Target, an anti-sigma regulatory factor (Ser/Thr protein kinase) from Rugosimonospora: MASGSANWQEPPFVTMQRLTATDLDRVRQLITRITGLAGLEPDRVARLTLAVNEIATNAIQHGGGEAGVTIQIEADQVVIEVNDTGPGIPTDIAVDLPEPEATHGRGLWLANQLCDEVQLRSGATGTLVRLVMALA

Starting nanobody, numbered sequentially along the chain: QVQLQESGGGLVQPGGSLRLSCTASESSSNFFLDGWYRQISGKERELVARINVVGGKTDYSDSVKGRFTITRDNTKNTVYLQMNSLKRGDTAVYYCNAYYVRDLELIEIWGQGTQVTVSS

This is the structural model for those sequences.
């Protein structure tokens, strides 16, 4: 068993829950500051922040008005996860190239252009988008 | 409320060594330790050393590279600054700095400081 405490032995992370559209400005500011403190270069901070904003906006719009955001700082990367509890987004459509008529795909396409890696997981309990930026 | 407690300062001769400690009074998963800063009398507070909370990546000011080492002991919620080959110019109050998140705001906190005096 790992040491078990939710303290300094685990990767630090911030969990923000029940976010609405009115929270997004503050969420962007927090992500910018935390990821910068973690050592992500300014242009990559800006790219990640924009991607998170687009993904979180989509999550709020399609997930019942609320979304969650988690920030994790790992040894070689920053990981941000955005989730909602809505019915989910069809994952078989493609993260790489959104269809013109797929309303959720534009944010995912943009995130793929801005971030080192984007992963999508969708199911009955909601949708999770995982955004990764390497710490060079 | 979270507080930082620095210790380990004191009077030392040039060439000597000291080890500073910074311990958080309460643990929290939303807590991000930045590192050590110092304030030389009459000057602005300046960075000494930073450590990434997860990866152990470090950043040192040019004036201390090769002489100071920052480390972290997660089992004690403590960050250390090992200071070797101390010079008179290292005399300062040394501060530990951290951040935590509350209500979607990043809050900066500082320790009370610990005096390091290098004098013969």
């Amino acid at each position: 068993m790992a040491s078990g405490s939710a303290n300094w032995q685990e990767p630090p992370f911030v969990t923000m829950q029940r976010l609405t559209a009115t929270d997004l400005d503050r969420v962007r500011q927090l992500i910018t500051r935390i990821t910068g403190l973690a050592g992500l270069e300014p242009d990559r901070v800006a790219r990640l922040t924009l991607a998170v904003n687009e993904i979180a906006t989509n999550a709020i719009q399609h997930g019942g008005g609320e979304a969650g955001v988690t920030i994790q700082i790992e040894a070689d990367q920053v990981v941000i996860e955005v989730n909602d509890t809505g019915p989910g987004i069809p994952t078989d459509i493609a993260v790489d190239l959104p269809e013109p008529e797929a309303t959720h795909g534009r944010g995912l396409w943009l995130a793929n252009q801005l971030c080192d890696e984007v992963q999508l997981r969708s199911g009955a309990t909601g949708t999770l988008v995982r955004l990764v930026m390497a710490l060079a | 409320q979270v507080q930082l407690q620095e210790s380990g300062g004191g009077l030392v001769q040039p060439g000597g060594s000291l080890r500073l400690s910074c311990t958080a009074s309460e643990s929290s998963s939303n807590f991000f330790l930045d590192g050590w800063y110092r304030q030389i009398s009459g000057k602005e507070r300046e960075l000494v050393a930073r450590i990434n909370v997860v990866g152990g990546k470090t950043d040192y000011s040019d004036s201390v590279k090769g002489r100071f080492t920052i480390t972290r002991d997660n089992t004690k919620n403590t960050v250390y600054l090992q200071m070797n080959s101390l010079k008179r110019g290292d005399t300062a109050v040394y501060y530990c700095n951290a951040y935590y998140v509350r209500d979607l705001e990043l809050i900066e906190i500082w320790g009370q400081g610990t005096q390091v005096t290098v004098s013969s």

All structures and binding effects described here are computed, not measured.

## Candidate 1

What happens when the binder takes K57L in CDR2 and D103E in CDR3?

Result: Predicted binding is reduced. One edit replaces a positive charge with a hydrophobic side chain, and the other lengthens an acidic one. Neither this candidate nor the starting design has a reliable placement on the target, so contacts cannot explain the difference. The starting design remains the baseline.

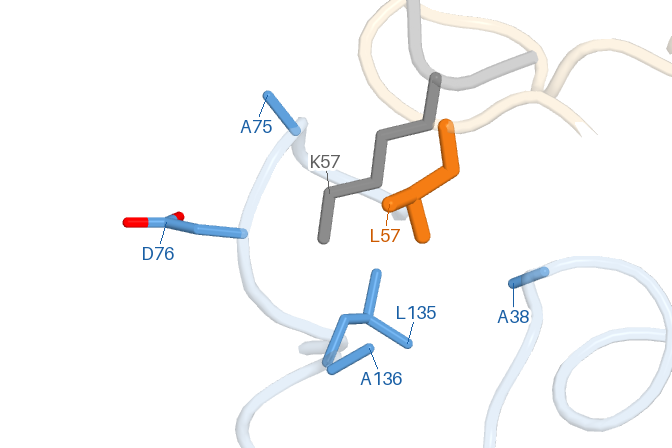
Binder edit K57L near target A38, A75 and L135, with the old side chain gray, the new one orange and target residues blue. Each close-up shows one of several predicted models, with close polar atoms joined by dashes; a bond that most other predictions lack is treated as absent in the text.

## Candidate 2

How does the binder fare with K57I in CDR2, plus V101W and L106W in CDR3?

Result: Predicted affinity is lower, and the edits are dropped. They remove a charge and add two bulky rings, but the binding position remains too uncertain to show which change matters.

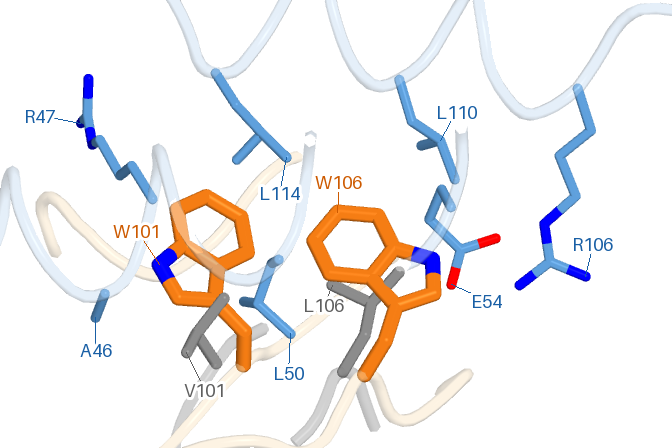
Binder edits L106W and V101W near target L50, R106 and L110, with the old binder laid onto the new pose.

## Candidate 3

What comes of pairing N30D in CDR1 with D103F in CDR3?

Result: The predicted effect is negative, so the baseline stands. The binder gains an acidic group in one loop and trades another for an aromatic ring. Again there is no dependable interface to interpret.

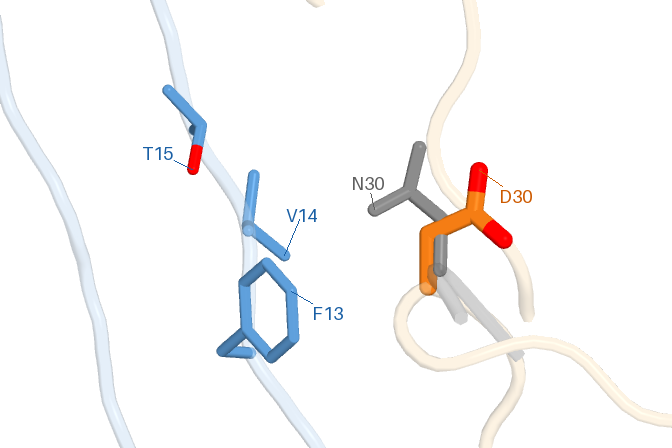
Binder edit N30D with target F13, V14 and T15.

## Candidate 4

What does N52I in CDR2 do on its own?

Result: Predicted binding is improved, and this candidate becomes the baseline. The binder now has a well-defined placement, with I52 resting against A38 in a target helix. Alanine offers only a methyl side chain, which plausibly suits hydrophobic isoleucine better than the polar amide of asparagine.

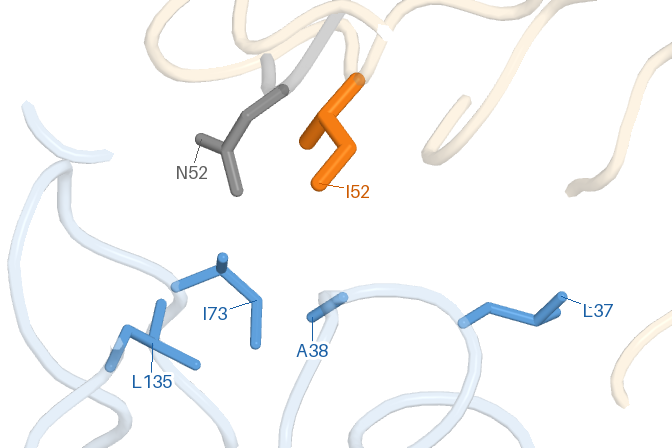
Binder edit N52I with target L37, A38, I73 and L135.

## Candidate 5

How do G55Y in CDR2 and L104V in CDR3 affect the new baseline?

Result: Predicted affinity is much lower, and neither edit is kept. In the baseline, binder G55 has no consistent contact, while L104 nestles against target M16, L19, D23 and R26. The candidate loses its clear placement. Valine may be too short for that patch, or tyrosine too large for the glycine site, but the pair does not separate these possibilities.

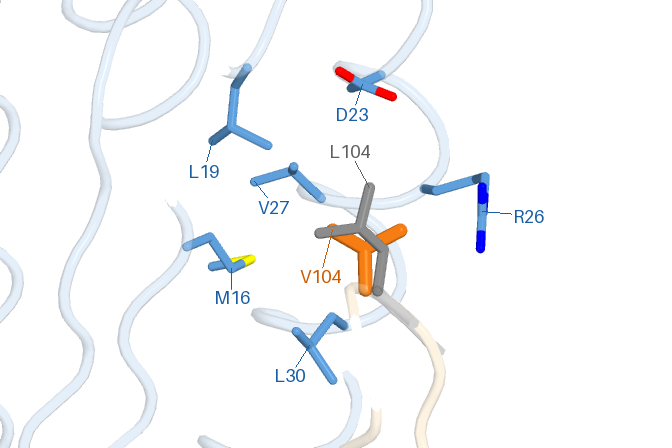
Binder edit L104V with target M16, L19, D23 and R26.

## Candidate 6

What is the effect of L33N in CDR1?

Result: Predicted binding is reduced, so leucine stays. Binder L33 lies against target L37, and with asparagine there the complex is no longer reliably modelled. A polar amide is probably a poor partner for this hydrophobic side chain on the target helix.

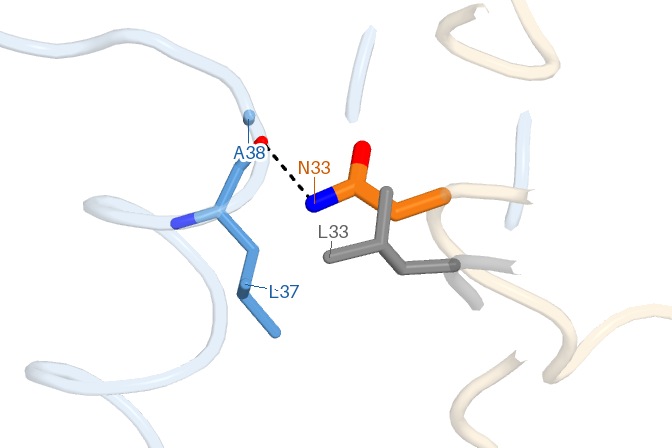
Binder edit L33N beside target L37 and A38.

## Candidate 7

What follows from F32Y in CDR1 together with K57R in CDR2?

Result: Predicted affinity is higher, and both edits enter the baseline. Binder K57 only grazes target A38 and L135, whereas R57 lies against target A75 and hydrogen-bonds to its backbone.

There are apparent costs. Binder F32 covers target I34, L37 and A38, but Y32 merely brushes target P12, and binder E105 loses its salt bridge to target R26. Arginine, with its broad hydrogen-bonding tip, may outweigh these losses, although the edits are not tested apart.

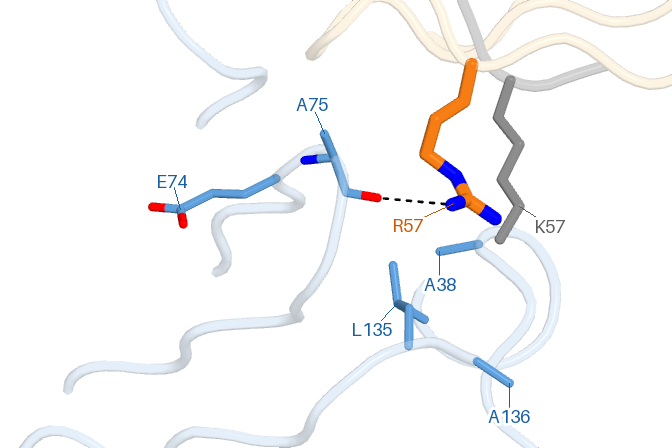
Binder edit K57R with target A38, E74, A75 and L135.

## Candidate 8

How does the design respond to S29K and Y32F in CDR1, with E105D in CDR3?

Result: The predicted effect is strongly negative, leaving the baseline as it is. Before the edits, binder S29, Y32 and E105 make only glancing contact with target F13, P12 and L30, respectively. Afterward the binder has no trustworthy placement. Such light contacts do not explain so large a drop.

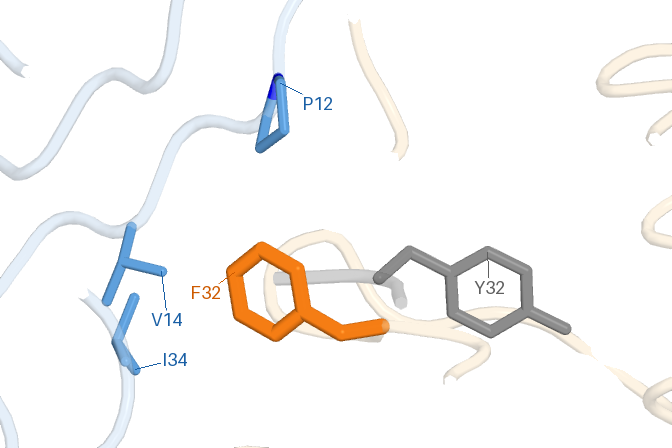
Binder edit Y32F with target P12, V14 and I34.

## Candidate 9

What if the binder carries F31Y and L33K in CDR1, and E105R in CDR3?

Result: Predicted binding is greatly reduced, and all three edits are discarded. In the baseline, binder F31 sits against target V14 and I34, L33 meets target L37, and E105 skims target L30. The candidate's placement is uncertain. Charged lysine beside target L37 is a plausible cause, in line with L33N, but the added hydroxyl and the charge reversal may also contribute.

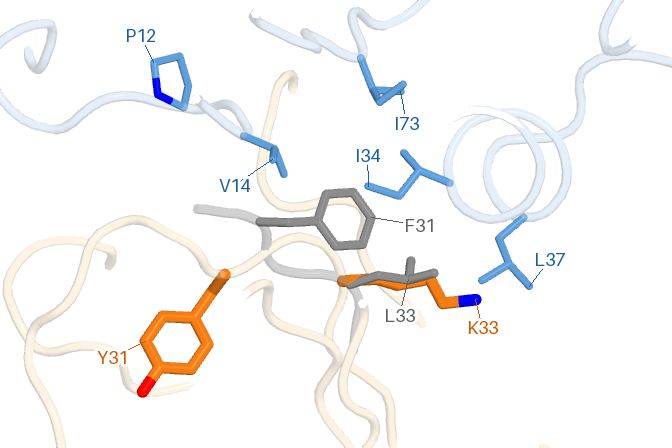
Binder edits F31Y and L33K with target V14, I34 and L37.

## Candidate 10

What does the single CDR3 edit L104M change?

Result: Predicted affinity is far lower, so L104 is retained. Leucine fits against target M16, L19, D23 and R26, while the methionine candidate has no settled binding position. Both side chains are hydrophobic, which suggests that this patch favors leucine's branched shape over a longer, more flexible chain.

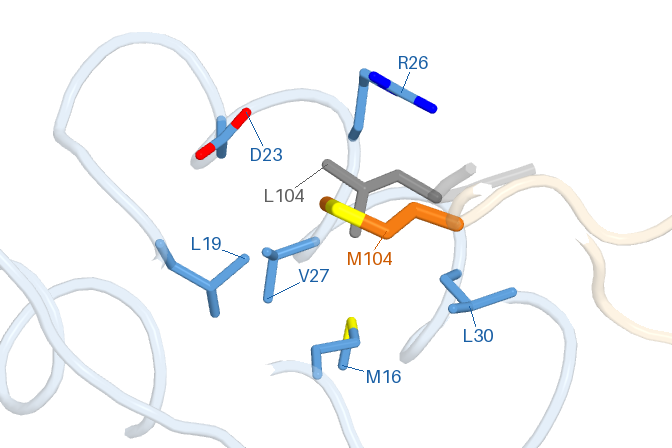
Binder edit L104M among target M16, L19, D23 and R26.

## Candidate 11

How does I52H in CDR2 compare with the baseline?

Result: Predicted binding is sharply reduced, and isoleucine stays. Binder I52 contacts target A38 and I73, both nonpolar, and with histidine the placement becomes unreliable. Since asparagine also fares worse here, the site appears to prefer an aliphatic side chain to a polar one.

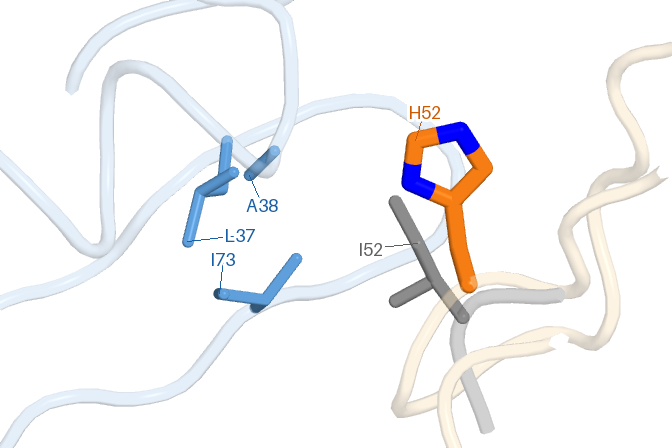
Binder edit I52H near target L37, A38 and I73, with the variant laid onto the earlier design's pose.

## Candidate 12

What do D34M in CDR1, V54Q in CDR2 and E105D in CDR3 do together?

Result: The predicted effect is strongly positive, and all three edits are carried forward. Binder V54 touches target P11, I73 and E74, whereas Q54 hydrogen-bonds to the backbone of target P11 and leans on target F13. Where binder E105 only skims target L30, the shorter D105 forms a salt bridge with target R26. Neither D34 nor M34 on the binder has a steady target contact.

Elsewhere, binder Y32 gains contact with target F13 and L37 and a hydrogen bond to the backbone of target I34, while binder L106 leaves target L30. The gain may reflect a broad resettling of the loops. No single edit can take the credit, especially as E105D is also part of candidate 8.

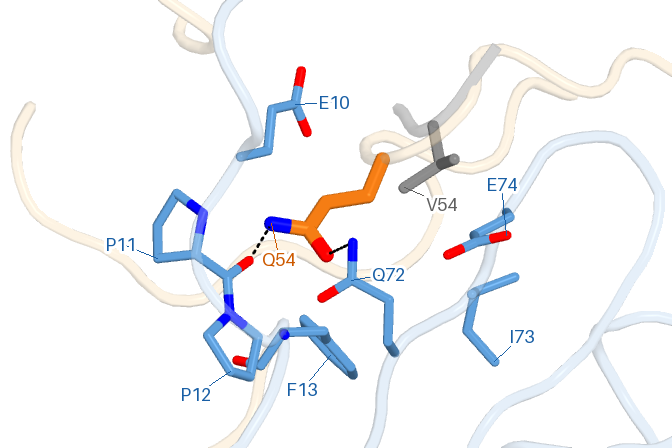
Binder edit V54Q with target P11, F13, I73 and E74.

## Candidate 13

What is the outcome of Q54W and G55V in CDR2, combined with L106V in CDR3?

Result: Predicted affinity is much lower, and the baseline holds. Binder W54 reaches target W8, P11 and P12 but lacks glutamine's hydrogen bond. Binder V55 presses on target E74, where glycine only grazes target E10 and I73. Shortening binder L106 to valine keeps contact with target R33 but loses the backbone hydrogen bond to it, along with contact with target I34.

Binder Y32, R50 and I52 also lose interactions with target F13, L37 and I73, respectively. Extra bulk in CDR2 may displace these neighbors, though the smaller CDR3 residue could matter too.

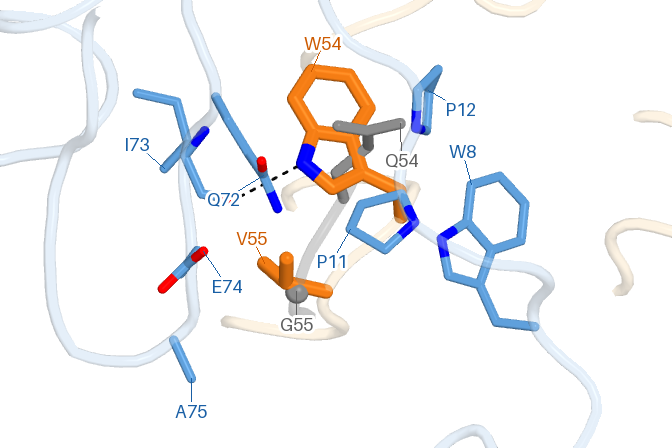
Binder edits Q54W and G55V with target W8, P11, P12 and E74.

## Candidate 14

Where does Y32K in CDR1, with L104F and L106D in CDR3, leave the design?

Result: Predicted binding is greatly reduced, and none of the edits is kept. In the baseline, binder Y32 lies across target F13, I34 and L37 and hydrogen-bonds to the target backbone at I34 and A38. Binder L104 occupies the patch around target M16 and L19, and L106 meets target R33 and I34. The candidate cannot be placed reliably, perhaps because it puts charges on largely nonpolar surfaces and a ring in a site sensitive to shape.

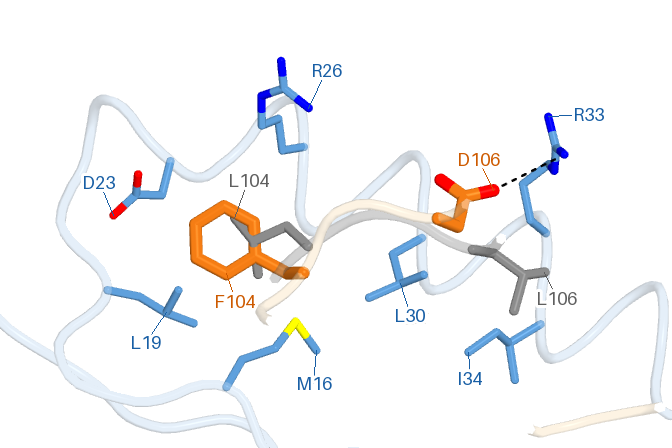
Binder edits L104F and L106D with target M16, L19, R26, R33 and I34.

## Candidate 15

What happens with F31L in CDR1 and R50H in CDR2?

Result: The predicted effect is negative, so both edits are set aside. Binder position 31 loses its faint contact with target F13. Binder R50 donates a hydrogen bond to the backbone of target L37, a residue that the shorter H50 hardly reaches.

Binder Y32, L33 and Q54 also lose interactions with target F13, L37 and P11, respectively, although binder R57 and L106 gain others. Losing arginine's reach is a likely factor, but it is not isolated.

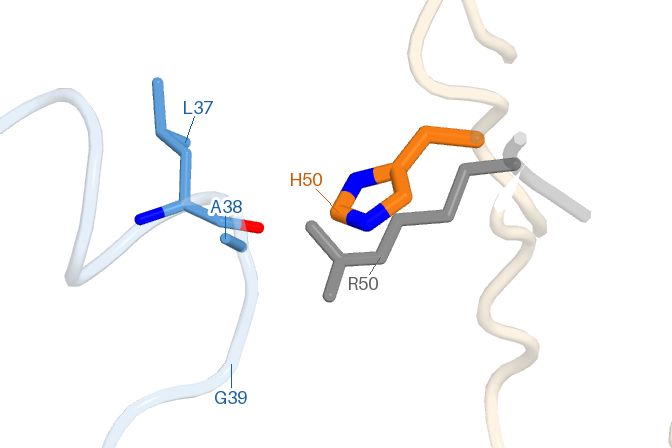
Binder edit R50H beside target L37, A38 and G39.

## Candidate 16

How does F31I in CDR1 fare alone?

Result: Predicted binding is essentially unchanged, and the baseline keeps F31. Either side chain only brushes target F13, and a new hydrogen bond from binder R57 to the backbone of target A38 brings no clear benefit. The ring seems dispensable here, which points toward R50H as the more costly edit in candidate 15.

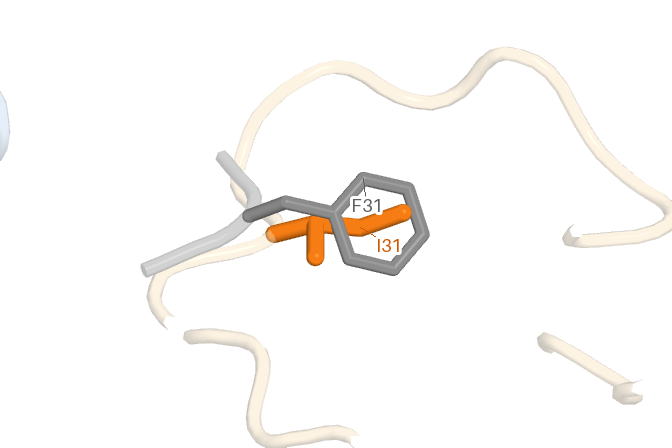
Binder edit F31I, with no target residue close enough to be drawn.

## Candidate 17

What do Y32F in CDR1 and Q54P in CDR2 do as a pair?

Result: Predicted affinity is higher, making this the baseline. Without the hydroxyl, binder F32 gives up tyrosine's hydrogen bonds but lies against target F13, I34, L37 and A38. Binder P54 loses glutamine's bond to target P11 and rests on target F13 and I73. Meanwhile binder R57 moves its hydrogen bond from the backbone of target A75 to that of A38, and binder I52 loses target I73.

Nonpolar contact, perhaps helped by proline stiffening the loop, seems to compensate for the lost bonds. Y32F also appears in candidate 8, so its value may depend on the surrounding residues.

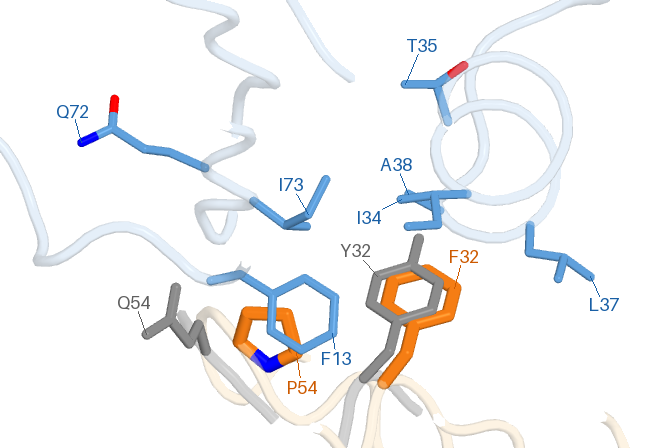
Binder edits Y32F and Q54P with target F13, I34, L37, A38 and I73.

## Candidate 18

How does the binder respond to G55F in CDR2 and V101L in CDR3?

Result: The predicted effect is strongly negative, and both edits are dropped. Binder G55 shares a backbone-to-backbone hydrogen bond with target I73, whereas F55 contacts target E10, I73 and E74 without that bond. Binder V101 meets target F13, V14 and L30, but L101 keeps only the latter two.

Binder P54 also parts from target I73, and binder L104 from target D23 and V27. Either larger side chain could be wedging apart surfaces that already fit closely.

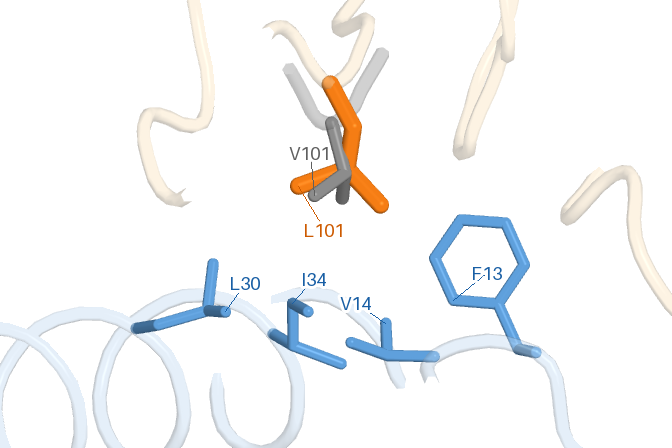
Binder edit V101L with target F13, V14, L30 and I34.

## What the predictions favor

The best design overall is candidate 17: QVQLQESGGGLVQPGGSLRLSCTASESSSNFFLMGWYRQISGKERELVARIIVPGGRTDYSDSVKGRFTITRDNTKNTVYLQMNSLKRGDTAVYYCNAYYVRDLDLIEIWGQGTQVTVSS

It differs from the start by D34M, N52I, V54P, K57R and E105D, with position 32 back at phenylalanine. Its predicted binding is greatly improved, and its interface is modelled with confidence.

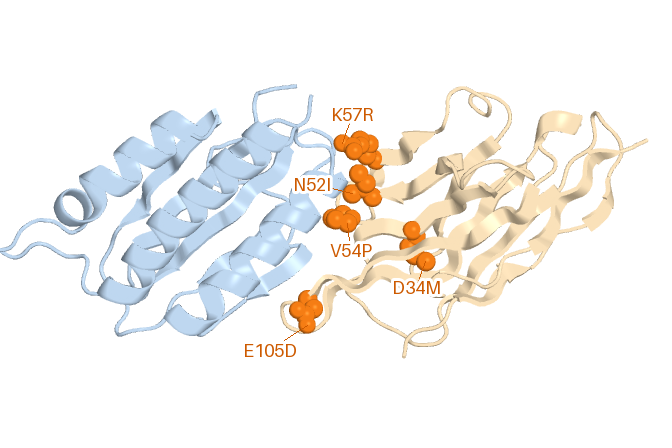
The whole final complex, with the target pale blue, the binder pale orange and side chains that differ from the start as orange spheres.

The predictions favor well-fitted hydrophobic side chains. Binder F32, L33, I52 and Y99 cover the target helix around L37 and A38, while binder P54 and V101 meet the strand at target F13. In CDR3, L104 fits the patch around target M16 and L19, and L106 lies against target R33 and I34. Single edits support L33, I52 and L104 most directly.

Polar contacts complete the modelled interface. Binder R50 and R57 hydrogen-bond to the target backbone at L37 and A38, binder G55 pairs with the backbone of target I73, and the binder's acidic D105 forms a salt bridge with target R26.

The predictions argue against polar replacements at binder positions 33 and 52, and against reshaping L104, even to methionine. Evidence from combined edits also cautions against enlarging binder G55 or V101, shortening R50, replacing L106 or putting a charge at position 32.